The target was the stress responsive A/B barrel domain from Bacteroidia.

Target sequence: MIKHLVLFKLKAFATEAAKTAKLNEIKKSLEALPATIKVIKSLEVGINVNPDEDYDIALSVEVETMDDLEIYAKHPDHVACGAILRAVMQSRACVDYLI

Starting minibinder sequence: SSEEEEELDEQLLKIFDKLDDEELEDYYDFFGPRIFLDILKQVIKHAIKKGKSKKFWKRYEKFKKKFEEEEKKR

Co-folded model of the target and the binder:
């Protein structure tokens, strides 16, 4: 089993309300993926609640194999989620590990 | 199945066809070079298979070449 763990930091927003609305939009889009991307064994999205930490949102995905991770990464529905994130993303960090 | 792969490739082509050049460059930053280049290769291959004009798929060939050169410099 592979855990795909991704952190995203968004660009600056004019208001906190605009940033919160965007984070919730991103969360909803990512949470829809398990319905269509069958290699996903589990998916969780968390929005940061700690103002002392820099990253805004975490994505945790479990897939069986590294080949399945590539299927997930290249899936059109995942690529479409990238459209929402790419417009507002400042930084991304990722680690993939065995569990 | 081959039919499911064809459907996914067509979906990728439709997504990329809606993006302007700046948006395509943003995808390179989002996916990183290896995944983005692989997606471009799939889109180009599918466009050729479907008989799209050279003008149509050459746009993606330009981006693929640009980012392959950037990978060599890293």

All structures and binding effects described here are computational estimates and would have to be confirmed by experiment.

## Trial 1

Mutating the binder's isoleucine 15 to valine (helix 1) and leucine 19 to aspartate (the following loop) was disfavored by the calculation. Ile15 had rested against target Pro76 and Val79, while Leu19 only grazed target Arg86. The variant could not be placed reliably on the target, so its contacts were unknown. Both mutations removed nonpolar surface, a possible cause, and the starting sequence remained the working design.

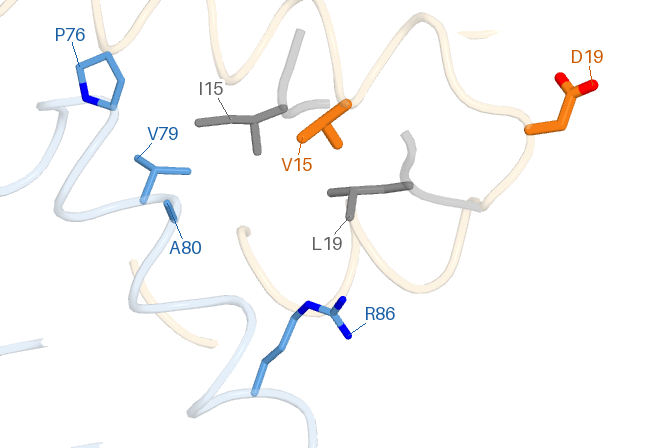
Isoleucine 15 to valine and leucine 19 to aspartate are laid onto the earlier pose, with old side chains gray, new ones orange and target Pro76, Val79, Ala80 and Arg86 blue. Only one of the repeated predictions is pictured each time, with dashes for its possible hydrogen bonds; some don't hold up in repeat predictions, and the text doesn't count them.

## Trial 2

Isoleucine 15 to valine, paired with isoleucine 39 to tyrosine in helix 3, was expected to give a weaker binder and was not kept. Ile39 had lain against target Lys74, but again no dependable binding geometry emerged. The shared mutation cast suspicion on the shorter Val15, although the bulky tyrosine could also have been responsible.

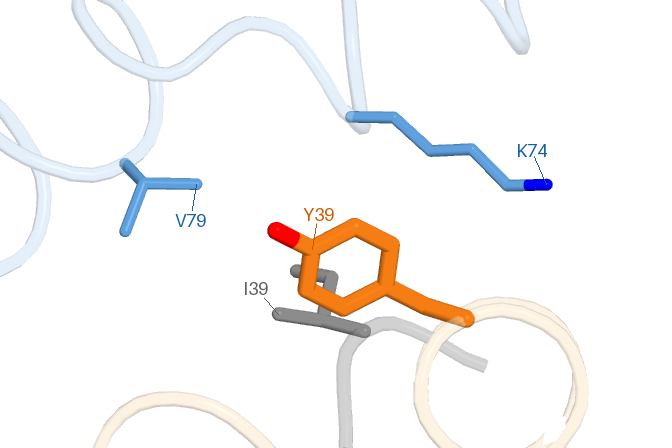
Isoleucine 39 to tyrosine is shown with target Lys74 and Val79.

## Trial 3

Glutamine 11 to arginine (helix 1) with lysine 66 to leucine (helix 4) was predicted to be roughly neutral, and the working design stood. Arg11 preserved the contact with target Pro76 and added a salt bridge to target Asp77, while position 66 had no lasting contact. Binder Phe16 reached target Val79, but salt bridges from binder Asp26 and Arg34 to target Arg86 and Glu70, respectively, disappeared, perhaps cancelling the gains.

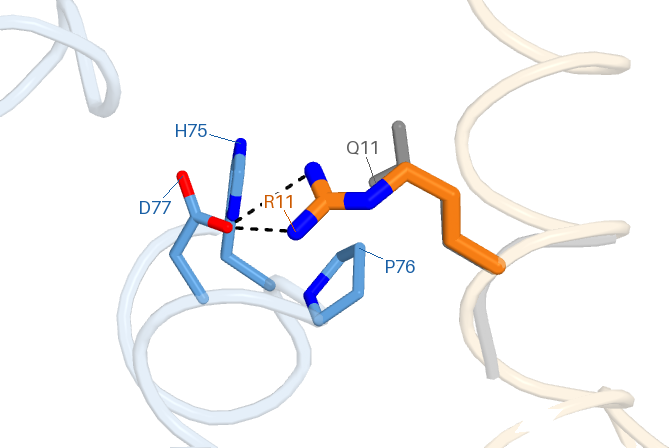
Glutamine 11 to arginine is shown with target His75, Pro76 and Asp77.

## Trial 4

The calculation favored leucine 8 to asparagine (helix 1) with aspartate 38 to serine (helix 3), and this variant became the working design. Asn8 retained Leu8's contact with target Pro76 but not with His75. Ser38 hydrogen-bonded to target Lys74 where the aspartate had formed a salt bridge. Because target Glu70 lay nearby, a neutral side chain may have engaged the lysine without repelling the glutamate. Binder Ile15 also gained target Ala80, while binder Arg34 and Ile35 lost their contacts with Glu70 and Ala73.

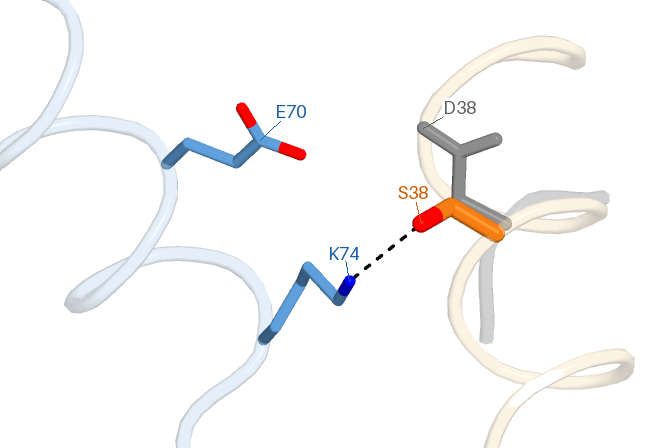
Aspartate 38 to serine is shown with target Glu70 and Lys74.

## Trial 5

Leucine 12 to arginine (helix 1) and tyrosine 27 to phenylalanine (helix 2) were together predicted to be tolerated, without benefit, and were not adopted. Arg12 stayed on target Pro76, left Val79 and hydrogen-bonded to the backbone of Lys74. Phe27 preserved the ring's packing on target Val79, Gly82, Ala83 and Arg86 but, lacking a hydroxyl, lost the backbone hydrogen bonds to Val79 and Ala83. New contacts from binder Phe30 to target His78, and from binder Arg34 and Ile35 to target Glu70, may have compensated.

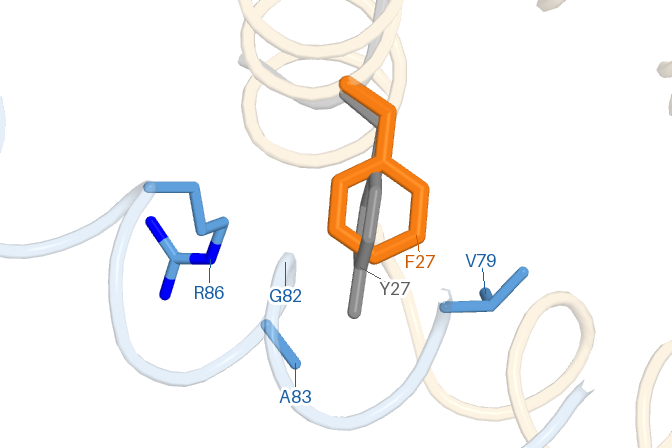
Tyrosine 27 to phenylalanine is shown with target Val79, Gly82, Ala83 and Arg86.

## Trial 6

For glutamine 11 to arginine with aspartate 29 to leucine (helix 2), the predicted effect was positive, and both were carried forward. Arg11 again bridged to target Asp77. Leu29 brushed target Met89, Gln90 and Arg92, where the aspartate had made no persistent contact. Binder Ile35 regained target Ala73 as Ile15 lost Ala80. Since Arg11 had brought no net gain in trial 3, a nonpolar side chain near Met89 plausibly contributed, though the backgrounds differed.

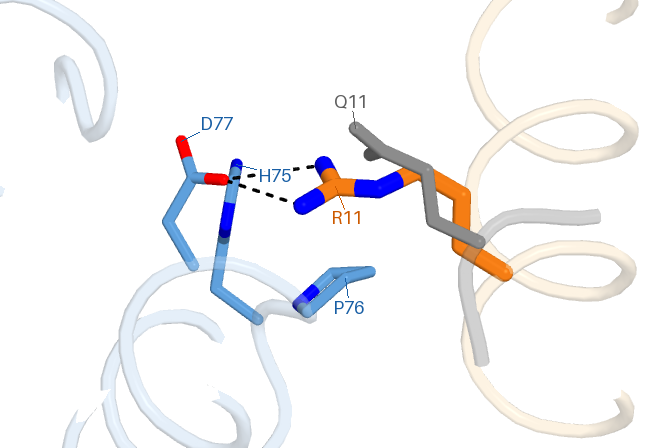
Glutamine 11 to arginine is shown beside target His75, Pro76 and Asp77.

## Trial 7

Isoleucine 44 to methionine (helix 3) with tryptophan 57 to glutamate (helix 4) was expected to yield a stronger binder and entered the working design. Neither position engaged the target consistently, before or after, and binder Tyr27 lost its contact with target Gly82. The contacts did not explain the gain, which may have arisen within the binder's own fold.

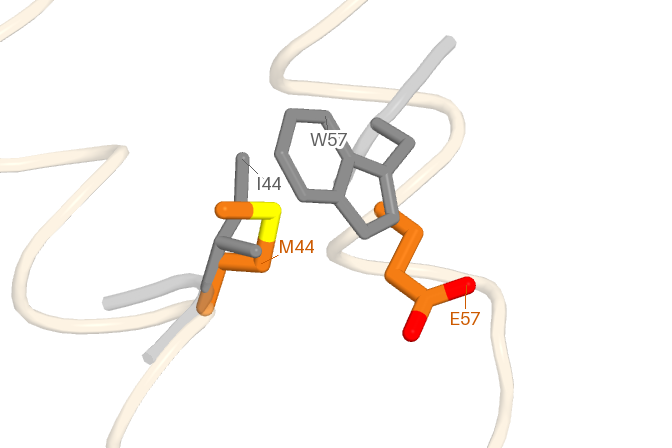
Isoleucine 44 to methionine and tryptophan 57 to glutamate are shown, with no target residue close enough to draw.

## Trial 8

Phenylalanine 30 to histidine and phenylalanine 31 to isoleucine, both in helix 2, were predicted to be damaging and were discarded. Phe30 had covered target Phe8, Gly82, Leu85 and Met89, of which the smaller, more polar histidine retained only Met89. Ile31 lost Phe31's contacts with target His78 and Val79, and binder Tyr27 separated from target Ala83. Reduced packing on this largely nonpolar surface was the likely cause.

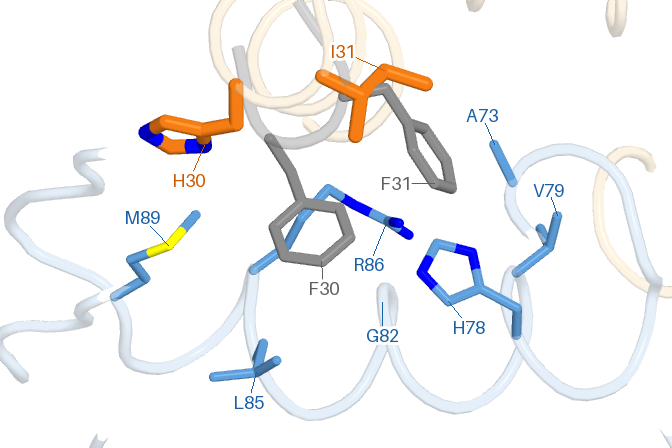
Phenylalanine 30 to histidine and phenylalanine 31 to isoleucine are shown with target residues including His78, Val79, Leu85 and Met89.

## Trial 9

The predicted effect of tyrosine 27 to glutamate with serine 38 to lysine was negative, so the working design was retained. Glu27 touched only target Arg86, giving up the tyrosine's packing and backbone hydrogen bonds at Val79 and Ala83. Ser38 had been hydrogen-bonding to both target Glu70 and Lys74, whereas Lys38 formed a salt bridge with Glu70 and abandoned the like-charged Lys74. Binder Asp26 also lost its salt bridge to Arg86. The new ion pair apparently could not offset these losses.

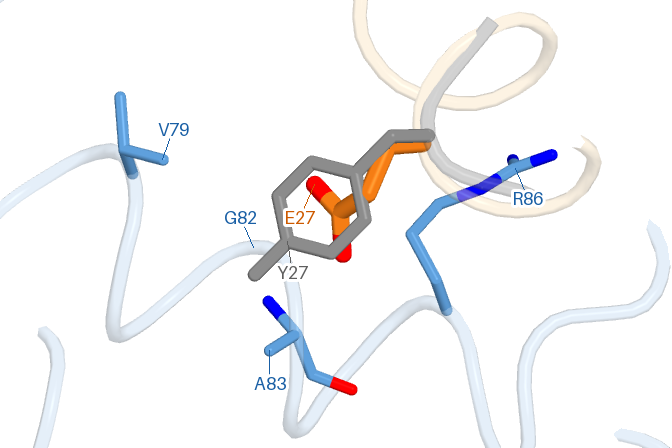
Tyrosine 27 to glutamate is shown with target Val79, Gly82, Ala83 and Arg86.

## Trial 10

Reverting arginine 11 to glutamine and serine 38 to aspartate was disfavored by the calculation, and neither reversion was kept. Gln11 lost the salt bridge to target Asp77. Asp38 recovered its bridge to target Lys74 but placed a negative charge close to Glu70, and binder Gln42 lost its hydrogen bond to Lys74. Either mutation could have outweighed the packing gained by binder Phe16 on target Val79 and by Tyr27 on Gly82.

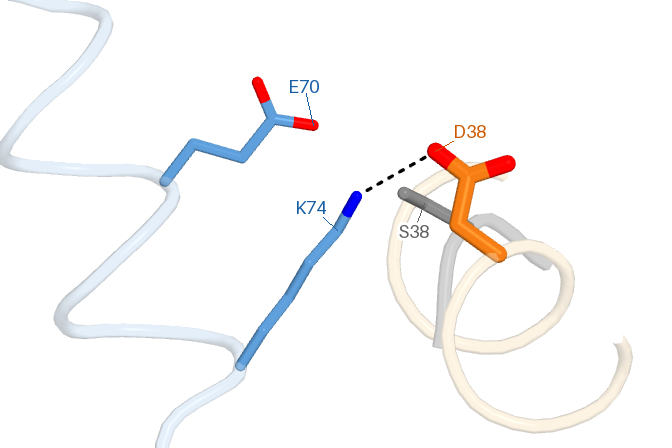
Serine 38 to aspartate is shown with target Glu70 and Lys74.

## Trial 11

Phenylalanine 31 to leucine with isoleucine 39 to leucine was strongly favored by the calculation and became the working design. Leu31 only skimmed target Ala73, His78 and Arg92, whereas the phenylalanine had pressed against His78 and Val79. Leu39 kept the contact with target Lys74 and extended to Val79, while binder Tyr27 exchanged target Ala83 for Gly82. Removing the ring may have let helices 2 and 3 settle more comfortably around Val79, but the two mutations' contributions could not be separated.

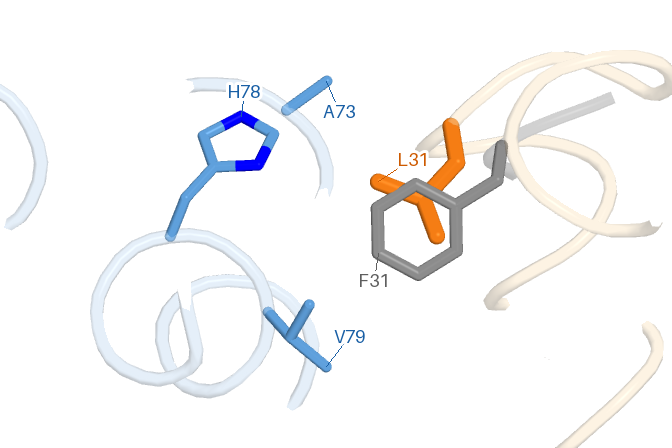
Phenylalanine 31 to leucine is shown with target Ala73, His78 and Val79.

## Trial 12

Glutamate 23 to aspartate (helix 2) with lysine replacing arginine 59 (helix 4) was predicted to be advantageous, and both were carried forward. Asp23 maintained the packing and salt bridge with target Arg86, and position 59 remained off the interface. Binder Asp26 gained a hydrogen bond to the backbone of target Ala87. The shorter acid may have positioned helix 2 better against this target loop.

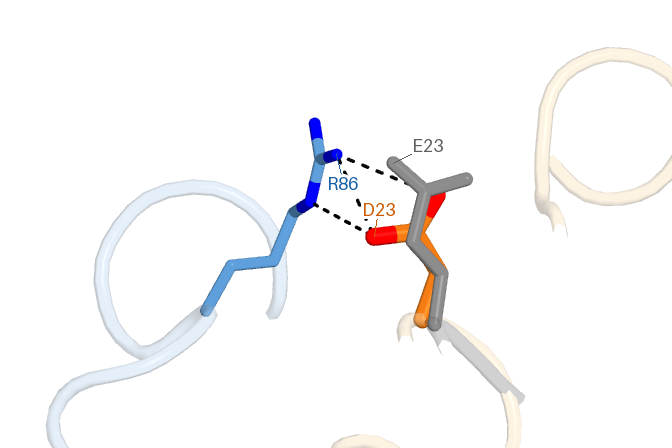
Glutamate 23 to aspartate is shown with target Arg86.

## Trial 13

Serine 53 to glycine and lysine 72 to alanine, both in helix 4, had no appreciable predicted effect and were not adopted. Neither position held a stable target contact in either form, consistent with this helix lying outside the interface.

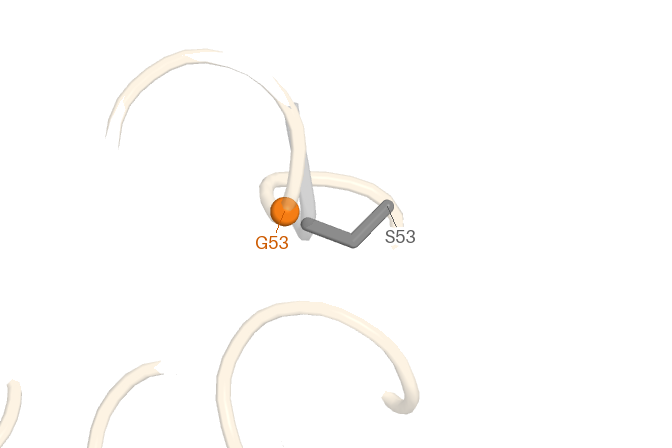
Serine 53 to glycine is shown, with no target residue within drawing range.

## Trial 14

Phenylalanine 67 to leucine with lysine 72 to alanine was predicted to be tolerated, leaving the working design unchanged. These helix 4 positions made no sustained target contact before or after, so shortening them presumably removed nothing that the interface used.

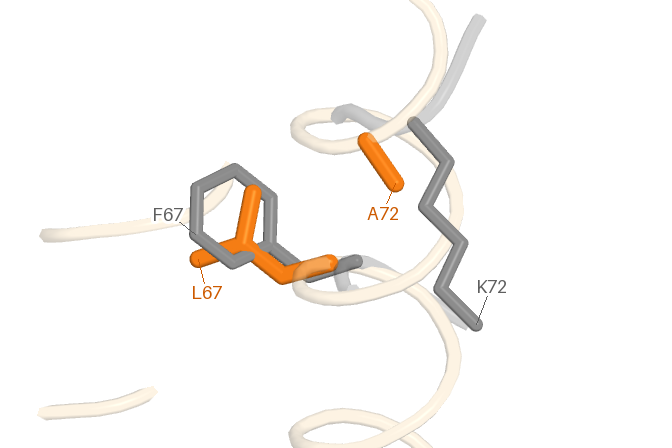
Phenylalanine 67 to leucine and lysine 72 to alanine are shown, with no target residue near enough to include.

## Trial 15

The calculation was essentially indifferent to valine 43 to isoleucine (helix 3) with lysine 52 to valine (helix 4), and the pair was set aside. Neither the old nor the new side chains engaged the target steadily, so the added hydrophobicity found no partner there.

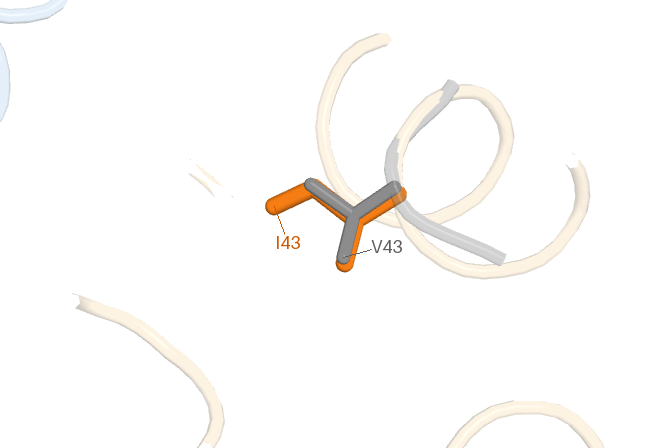
Valine 43 to isoleucine is shown, with no target residue close enough to draw.

## Trial 16

Aspartate 23 to tryptophan with leucine 39 to aspartate was predicted to be severely damaging and was rejected. The variant had no reliable modelled placement on the target. Tryptophan could not reproduce Asp23's salt bridge to target Arg86, and aspartate put a charge where Leu39 had rested on target Val79 and Lys74. Either mismatch might have disrupted the complex.

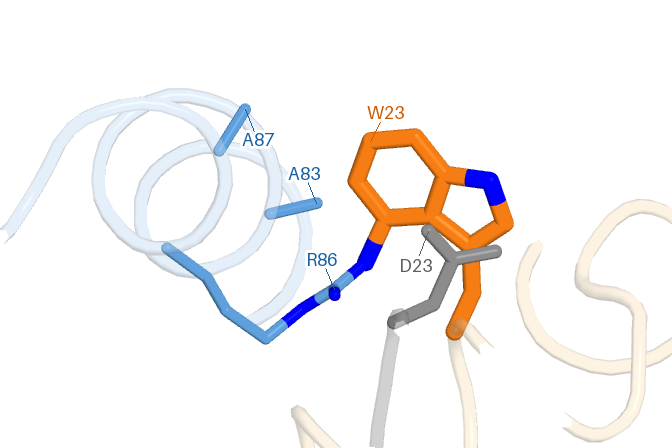
Aspartate 23 to tryptophan is shown with target Ala83, Arg86 and Ala87.

## Trial 17

With aspartate 23 to glutamate and serine 38 to alanine, the variant was expected to be a weaker binder and was not retained. Glu23 still formed the salt bridge to target Arg86, but Ala38 lost the hydrogen bond to target Lys74 and scarcely reached it. The missing hydroxyl was the visible loss, although reversing part of trial 12 could also have contributed.

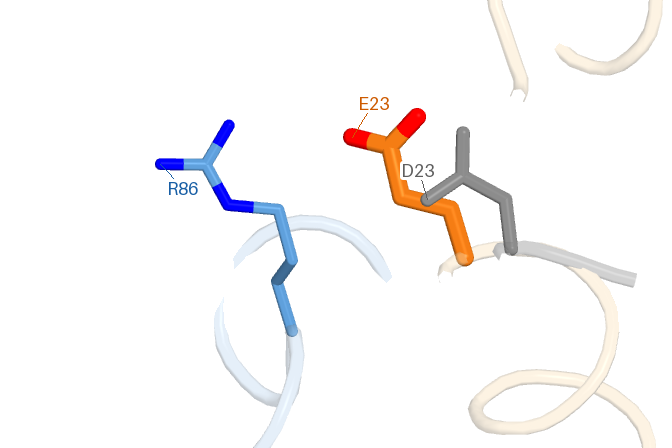
Aspartate 23 to glutamate is shown with target Arg86.

## Trial 18

Leucine 31 to isoleucine with isoleucine 35 to tryptophan (helix 3) was heavily disfavored by the calculation, and the working design stood. Position 31 kept the backbone hydrogen bond to target Arg92 that it had by then acquired. Ile35 had touched only target Ala73, whereas Trp35 also spread over Met66, Leu69 and Glu70. The wider contact thus did not account for the outcome. The large ring may have crowded the site, or the β-branched Ile31, also present in trial 8, may have suited its helix poorly.

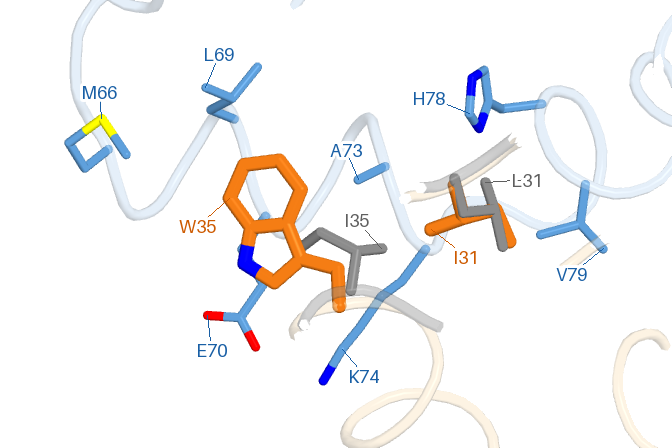
Isoleucine 35 to tryptophan and leucine 31 to isoleucine are shown with target residues including Met66, Leu69, Glu70, Ala73 and His78.

## Trial 19

The predicted effect of tyrosine 27 to phenylalanine with phenylalanine 30 to leucine was strongly negative, and neither was kept. Phe27 added packing on target Ala83 and Arg86 but lost the backbone hydrogen bonds to Val79 and Ala83. Leu30 retained most of Phe30's contacts but no longer reached target His78 or Cys81. Binder Asp26 traded its hydrogen bond to target Ala87 for a salt bridge to Arg86, and binder Ile15 and Leu39 lost target Ala80 and Val79, respectively. Because Phe27 had been tolerated in trial 5, loss of the ring at position 30 was the likelier cause, though that comparison involved a different background and partner mutation.

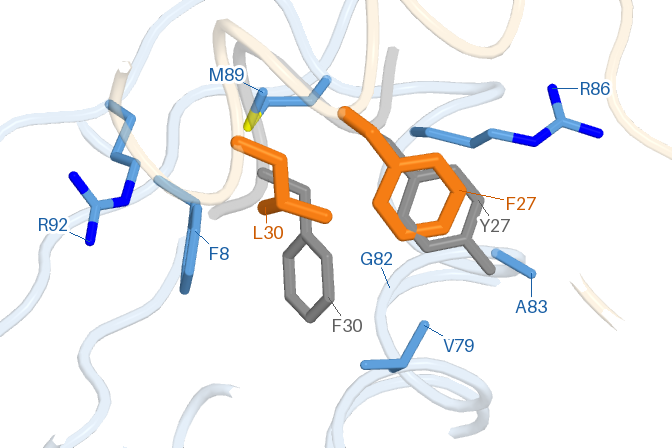
Phenylalanine 30 to leucine and tyrosine 27 to phenylalanine are shown with target residues including Phe8, Val79, Gly82, Ala83 and Met89.

## Final design

The best design overall came from trial 12 and combined the mutations of trials 4, 6, 7, 11 and 12. It was expected to be a much stronger binder than the starting sequence, and its interface was modelled with confidence.

Final sequence: SSEEEEENDERLLKIFDKLDDEDLEDYYLFLGPRIFLSLLKQVMKHAIKKGKSKKFEKKYEKFKKKFEEEEKKR

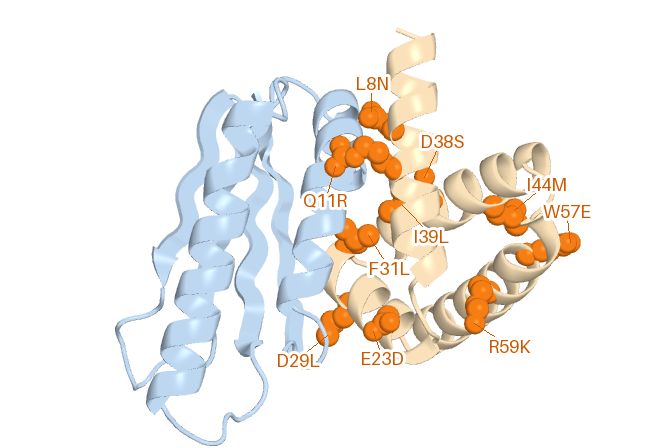
The final complex is shown with the target pale blue, the binder pale orange and side chains that differ from the start as orange spheres.

## What the predictions favored

The predictions favored nonpolar coverage of the target helix running from Pro76 to Leu85, although mutations were always paired and preferences at single positions remained inferences. At the center, binder Phe30 contacted target Phe8, His78, Cys81, Gly82, Leu85 and Met89, and Tyr27 combined ring packing with hydrogen bonds to the backbone of target Val79 and Ala83. Binder Leu12, Ile15 and Leu39 surrounded Val79, with Asn8 on Pro76, Ile35 on Ala73 and Leu29 on Met89 and Gln90. Leucine was preferred at position 31, whose backbone, like that of Phe30, hydrogen-bonded to target Arg92.

Around this core, the calculation favored arginine at binder position 11 opposite target Asp77, and aspartate at 23 opposite target Arg86, beside Asp26's hydrogen bond to Ala87. Near the oppositely charged target Glu70 and Lys74, it preferred small, neutral Ser38, which hydrogen-bonded to Lys74 alongside binder Gln42.

The predictions argued against shrinking binder residues 15 or 30, placing an acid at 27 or 39, using a charged side chain or alanine at 38, and introducing isoleucine at 31 or bulky aromatics at 23, 35 or 39. Positions away from the interface were mostly permissive, and additional contacts did not by themselves make a stronger predicted binder.